The target is a maleate cis-trans isomerase from the TACK group, and the binder is a minibinder of 85 residues.

Target sequence: MEIERKIGEKTGIPAVATAGAVVKALKRLQVNKVCVATPYTEEINELERRFLEENGIKVLRIKGLDIVNNFKVGVNDPKTVYDLVKEVYTPETQGIFISCTNLRTVEVIDRLESELGVSVVSSNTATFWYMMRRIGIMRRLKGYGSLLRNY

Starting binder, the first template: FFNIVVAVRAKDGADVDVEVEVDGRRIRGKFRVNDIIGEDDDDGEIPSVDVKAPVLDDDPDDTVRVRLFAIRLGGTVVVFIQIFV

Predicted structure:
């Protein structure tokens, strides 16, 4: 969040740190306990857990695909993401965070919300939502999960 | 997870030319709006592409991965530039 302010000051272009947008999104959805699906290794997952918990979001479970190549992190198959979310889910959760930048997973987000009964956000939907609201766009979008549909 | 997104408004058919500094690295991007979102794409869709963008430093081969999203809002396109540093 401090990084967002520094970038905005230097460029004059609105900027959002993805990690900060995720926290804002989860808090907007009143998700204080979350299950997290990632493409990352355990080392990176622990950094994510720490960041989320330092910002008041308890991570009930976090599970990754152990992908280390930064280019491959962004091309995960939607079916793989779907299966990973089903694996990491616990009934105690208030929501799901998919730490994945593949926009093709948006069809999976609505399906997962319907099947699991909780809100599901990804890095991209949270960032997209938060950036749109920061620049004054209040348009609601269907097909990208409850965050963009309702908030 | 640990990346930055910036937003730029553009008209259909325009180019987006931005320079962003992240952690002391200057990243230059010039992107055609039509390479991301076509004129026929629905207003409710968010198409995306991944590209490499040069870092403006002493190494001309230094690049970062950038993901571009676009959403059409009437006669305006908002381009989101996600920078993976």
């Amino acid at each position: 969040m401090e990084i967002e302010r520094k970038i905005g000051e230097k460029t004059g272009i609105p900027a959002v740190a993805t990690a900060g947008a995720v926290v804002k999104a989860l808090k907007r959805l009143q998700v204080n306990k979350v299950c997290v699906a990632t493409p990352y290794t355990e080392e990176i997952n622990e950094l994510e857990r720490r960041f989320l918990e330092e910002n008041g979001i308890k991570v009930l479970r976090i599970k990754g695909l152990d992908i280390v190549n930064n280019f491959k992190v962004g091309v995960n198959d939607p079916k793989t993401v779907y299966d990973l979310v089903k694996e990491v889910y616990t009934p105690e959760t208030q929501g799901i965070f998919i730490s994945c930048t593949n926009l093709r997973t948006v069809e999976v987000i609505d399906r997962l919300e319907s099947e699991l009964g909780v809100s599901v956000v990804s890095s991209n939907t949270a960032t997209f939502w938060y950036m749109m609201r920061r620049i004054g766009i209040m348009r609601r979008l269907k097909g990208y999960g409850s965050l963009l549909r309702n908030y | 997870f640990f990346n930055i997104v910036v937003a730029v408004r553009a008209k259909d058919g325009a180019d987006v030319d931005v320079e962003v500094e992240v952690d002391g690295r200057r990243i230059r991007g010039k992107f055609r709006v039509n390479d991301i979102i076509g004129e026929d794409d629905d207003d409710g869709e968010i198409p995306s592409v991944d590209v490499k963008a040069p870092v403006l430093d002493d190494d001309p081969d230094d690049t970062v991965r950038v993901r571009l999203f676009a959403i059409r809002l009437g006669g305006t396109v908002v381009v989101f530039i996600q920078i993976f540093v």

Nothing here was tested in the laboratory: the structures, and every effect on binding, are a model's predictions.

Trial 1 made the mutation P47E in strand 4 of the binder. P47 had no steady contact with the target. Predicted affinity increased, and E47 became part of the template. The new side chain only grazed the target's L103, but its neighbor I46 now packed against L103 and the binder's Q82 reached T101. In exchange, A7 lost a backbone hydrogen bond with the target's P14. One likely reason is that proline has no backbone N-H to offer within a strand, whereas glutamate does.

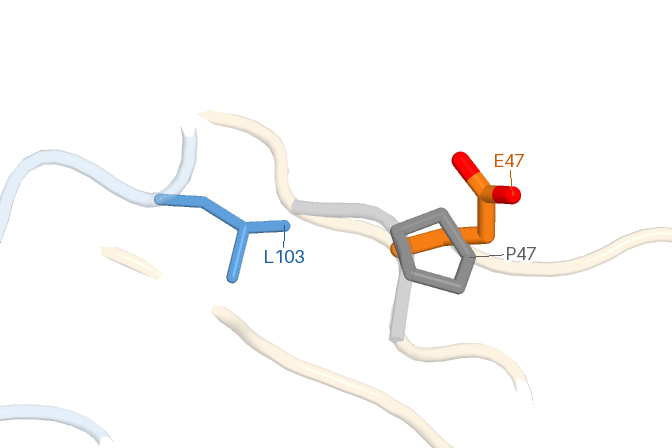
Close-up of P47E, with the old side chain in gray, the new one in orange and the target's L103 in blue. Throughout, dashed lines are the polar contacts of just the one model drawn; the text follows the consensus of the predictions, so the two can differ.

Trial 2 combined V6I, D15F and F69W. In the template, V6 in strand 1 packed on the target's I13 and A15, D15 in strand 2 touched nothing steadily, and F69 in strand 5 packed on L103, N124 and F128. The combination was predicted to bind worse, so the template stayed as it was. I6 kept I13 but not A15, F15 found no partner, and W69 held the same three residues as F69 had. These contacts don't explain the drop, and the trial can't say which mutation caused it.

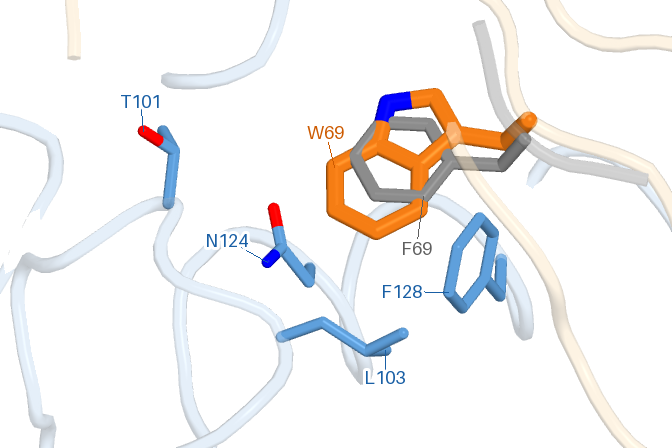
Close-up of F69W with the target's T101, L103, N124 and F128.

Trial 3 tested F2M alone. F2 sits in the loop at the start of the binder, where its ring lay against the target's L47 and E48. Predicted affinity decreased, and F2 was kept. M2 made no steady contact, and the whole binder shifted on the target. Methionine is flexible and has no aromatic ring, so it was probably a poorer anchor here.

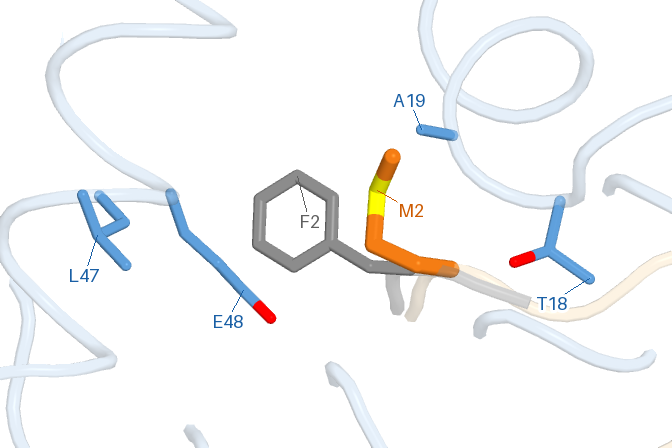
Close-up of F2M with the target's T18, A19, L47 and E48.

Trial 4 returned to strand 1 with V6I as the only mutation. V6 packed on the target's I13 and A15. Predicted affinity was essentially unchanged, and the template kept V6. I6 packed on I13 and I7 instead. Valine and isoleucine are both greasy and branched, differing by one carbon, which probably explains why the swap mattered so little.

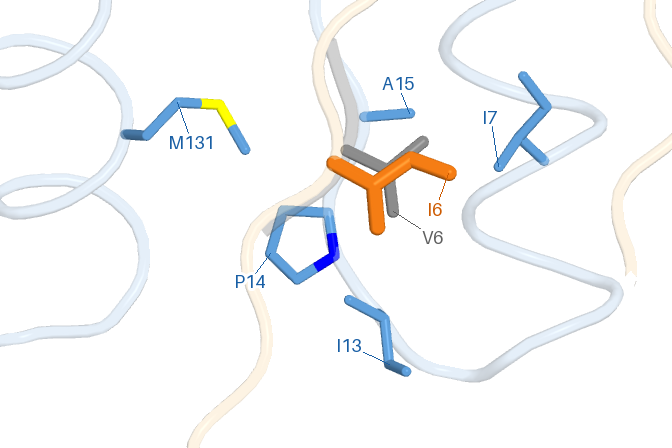
Close-up of V6I with the target's I7, I13, P14, A15 and M131.

Trial 5 made V64I in strand 5, at a position with no steady contact to the target. Predicted affinity barely moved, and V64 remained. I64 touched nothing on the target either, so a small change in size there had little to act on.

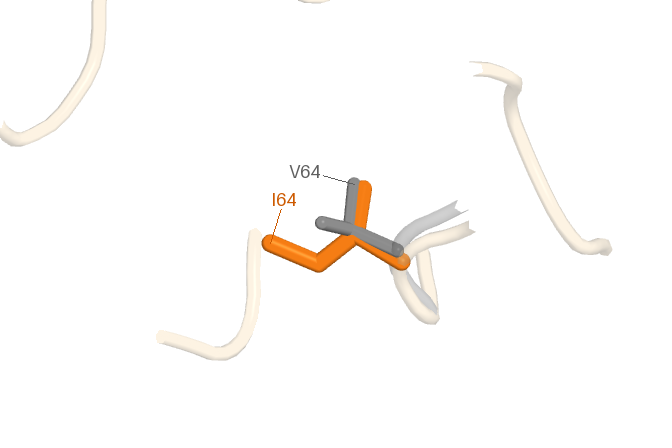
Close-up of V64I, where no target residue lies close enough to be drawn.

Trial 6 brought together F2R, R9P and R72Y. F2 packed on the target's L47 and E48. R9, in strand 1, used its side chain to hydrogen-bond the backbone of I135 and also packed on I137. R72, in strand 5, had no steady contact. This combination was predicted to bind far worse, and the template was left alone. The model could no longer place the binder with confidence, so its new contacts can't be read. Proline tends to disrupt strands and can't replace arginine's hydrogen bond, which makes R9P a plausible contributor, but the three effects can't be separated.

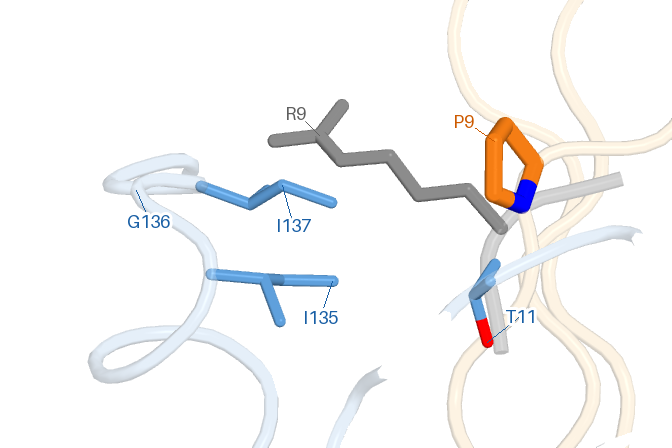
Close-up of R9P with the target's T11, I135, G136 and I137.

Trial 7 combined V6I, D12E, V51G and F84P. V6 packed on the target's I13 and A15, F84 in strand 6 brushed T101, and D12 and V51 had no steady contact. The set was predicted to bind better, and all four mutations entered the template. I6 packed on I13, while E12, G51 and P84 made no steady contact. The clearer change was at F2, which left L47 and now packed on the target's Y40 and I44, although F1 lost a backbone hydrogen bond with A19. V6I had changed little by itself, so the gain probably came from the other mutations or from the combination.

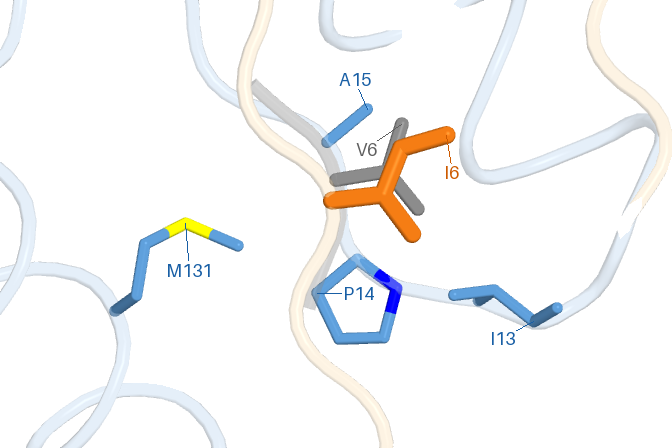
Close-up of V6I with the target's I13, P14, A15 and M131.

Trial 8 joined G29V in strand 3 to D41T and E45R, both in the loop before strand 4. Of the three original residues, only E45 came near the target, lightly touching Y144. Predicted affinity was higher again, and the template took on V29, T41 and R45. R45 still made only a light contact with Y144, while A7 regained its backbone hydrogen bond with P14. A positive charge can sit favorably beside an aromatic ring, which may have helped at R45, but the trial doesn't isolate that mutation.

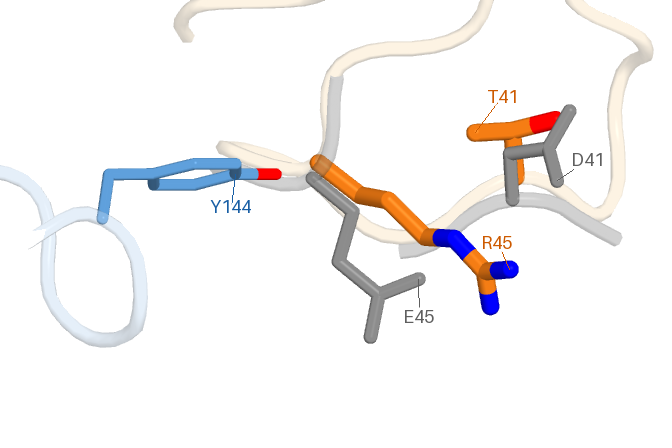
Close-up of E45R and D41T with the target's Y144.

Trial 9 tested F2I against this new template, in which F2 packed on the target's Y40 and I44. The variant was predicted to bind worse, and F2 stayed. I2 made no steady contact. F1 moved onto Y40 but gave up V22, and Q82 lost its hydrogen bond to T101. Isoleucine is greasy but smaller than phenylalanine and not aromatic, so it probably couldn't fill the same space.

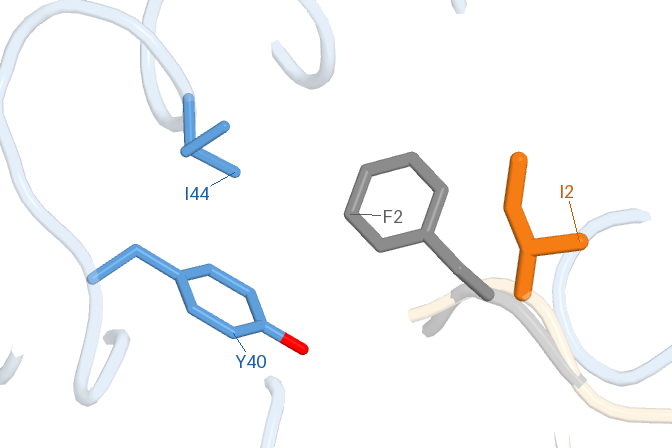
Close-up of F2I with the target's Y40 and I44.

Trial 10 combined V8K, I46V and L73D. V8 in strand 1 lightly touched the target's I13. I46 packed on L103, F128 and Y144, and its backbone hydrogen-bonded Y144. L73 in strand 5 packed on I137 and R139. Predicted affinity was lower, and none of the three was adopted. V46 kept all of its predecessor's contacts, K8 had none that were steady, and D73 only grazed I137 and R139. Putting charges where greasy side chains had met the target is the likelier cause, though the trial can't divide the blame.

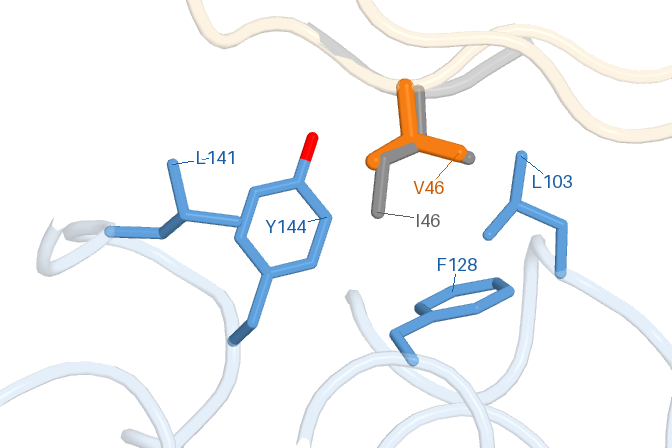
Close-up of I46V with the target's L103, F128, L141 and Y144.

Trial 11 placed valine at the loop position, F2V, where the phenylalanine packed on the target's Y40 and I44. The model expected weaker binding, and the template again kept F2. V2 made no steady contact, F1 shifted onto Y40, and hydrogen bonds from A7 to P14 and from Q82 to T101 disappeared. Valine is smaller still, and probably too short to stand in for the ring.

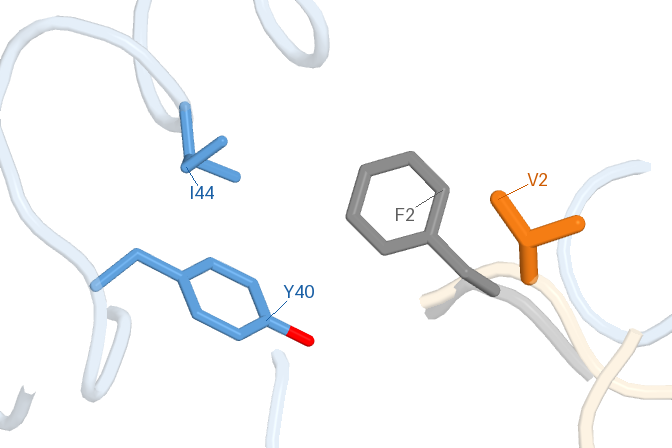
Close-up of F2V with the target's Y40 and I44.

Trial 12 made I46M on its own. I46 packed on the target's L103, F128 and Y144, with a backbone hydrogen bond to Y144. Predicted affinity stayed about level, so I46 was retained. M46 reproduced every one of those contacts, which suggests that this greasy patch accepts more than one side-chain shape.

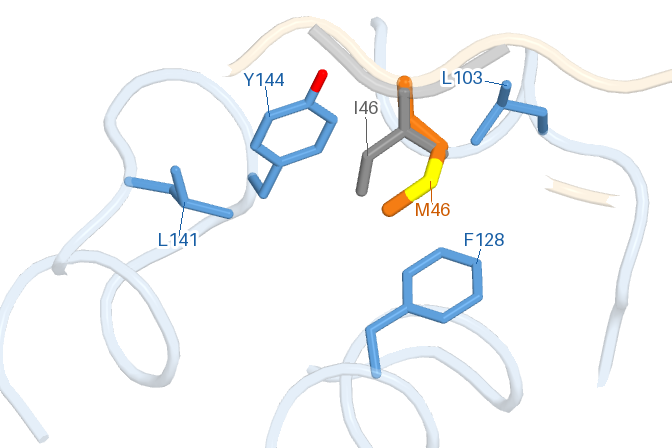
Close-up of I46M with the target's L103, F128, L141 and Y144.

Trial 13 changed the neighboring loop residue with R45V. R45 only brushed the target's Y144. Predicted affinity fell sharply, and R45 was kept. Yet V45 made more contacts than R45 had: it packed on L103, F128 and Y144 and took over the backbone hydrogen bond to Y144 that I46 had made. F2 also moved off Y40 and I44, back to L47. Greasy valine probably competed with I46 for the same patch and disturbed the arrangement around it.

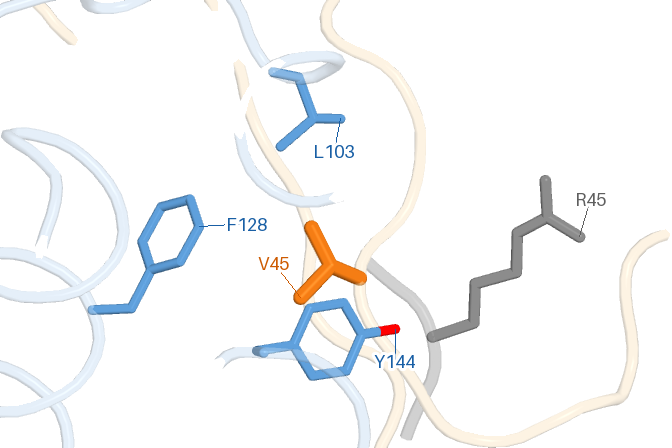
Close-up of R45V with the target's L103, F128 and Y144.

Trial 14 combined F2M, A7I and R9T. F2 packed on the target's Y40 and I44, A7 on M131 with a backbone hydrogen bond to P14, and R9 bonded the backbone of I135 and packed on I137. The model saw no real change in binding, and the template stood. M2 had no steady contact and T9 only grazed K6 and I135, but I7 kept the bond to P14 and packed on P14, M131, M132 and I135. The larger greasy surface of I7 may have offset losses elsewhere.

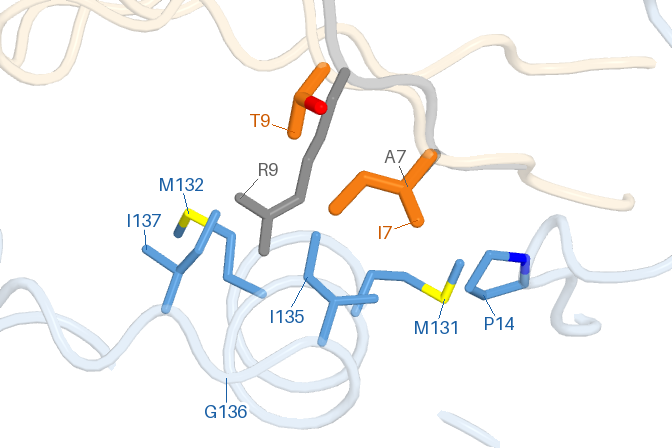
Close-up of A7I and R9T with the target's P14, M131, M132, I135, G136 and I137.

Trial 15 combined R9T, D43N and F69M. R9 held the target's I135 and I137 as before, D43 in the loop before strand 4 formed a salt bridge with R139, and F69 packed on L103, N124 and F128. The trio was predicted to bind much worse and was not carried forward. T9 and N43 only grazed I135 and R139, and M69 lost L103 and held N124 and F128 weakly. Asparagine has no charge to pair with R139, and methionine has no ring, so both changes may have contributed.

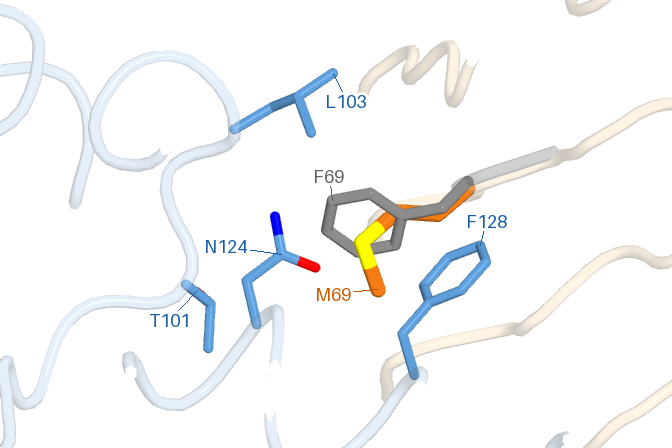
Close-up of F69M with the target's T101, L103, N124 and F128.

Trial 16 combined A7L, F69M, I71F and Q82D. A7 packed on the target's M131, F69 on L103, N124 and F128, and I71 on L141, while Q82 hydrogen-bonded T101. Predicted affinity dropped steeply, and the template was unchanged. L7 kept its backbone bond to P14 and added I135, and F71 moved to F128 and M132. However, M69 only grazed N124, D82 lost T101, and F2 left Y40 and I44. Losing the ring at 69 is one plausible cause among several.

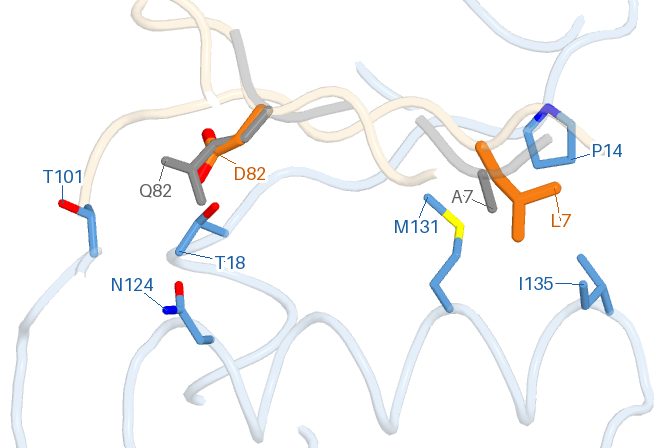
Close-up of A7L and Q82D with the target's P14, T18, T101, N124, M131 and I135.

The best design overall was the template formed in trial 8, with a predicted affinity far higher than that of the starting binder.

Final binder: FFNIVIAVRAKEGADVDVEVEVDGRRIRVKFRVNDIIGEDTDDGRIESVDGKAPVLDDDPDDTVRVRLFAIRLGGTVVVFIQIPV

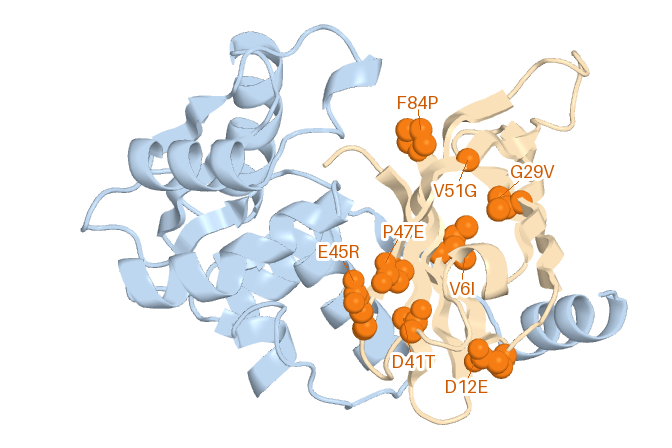
The whole final complex, with the target in pale blue, the binder in pale orange and the side chains that differ from the start as orange spheres.

For this target, the predictions favor a binder whose first strand pairs with the target's backbone around P14, V16 and T18, and whose greasy and aromatic side chains cover the surface nearby. Position 2 most clearly wants phenylalanine: methionine, isoleucine and valine each lowered predicted affinity when tried alone, although methionine was tolerated in one combination. Position 69 also seems to want phenylalanine, but its replacements were only tested alongside other mutations. Position 46 needs a greasy side chain against L103, F128 and Y144, and isoleucine and methionine serve about equally. Position 6 accepts valine or isoleucine.

Around this core, polar and charged residues have their own places. Glutamate is favored over proline at 47, and arginine over valine at 45, where a greasy side chain is best avoided even if it adds contacts. An acid at 43 to meet R139, glutamine at 82 to meet T101 and a greasy residue at 73 all look worth keeping, though none was tested alone. Arginine at 9 makes useful-looking contacts, yet one combination without it held level, so its importance remains open.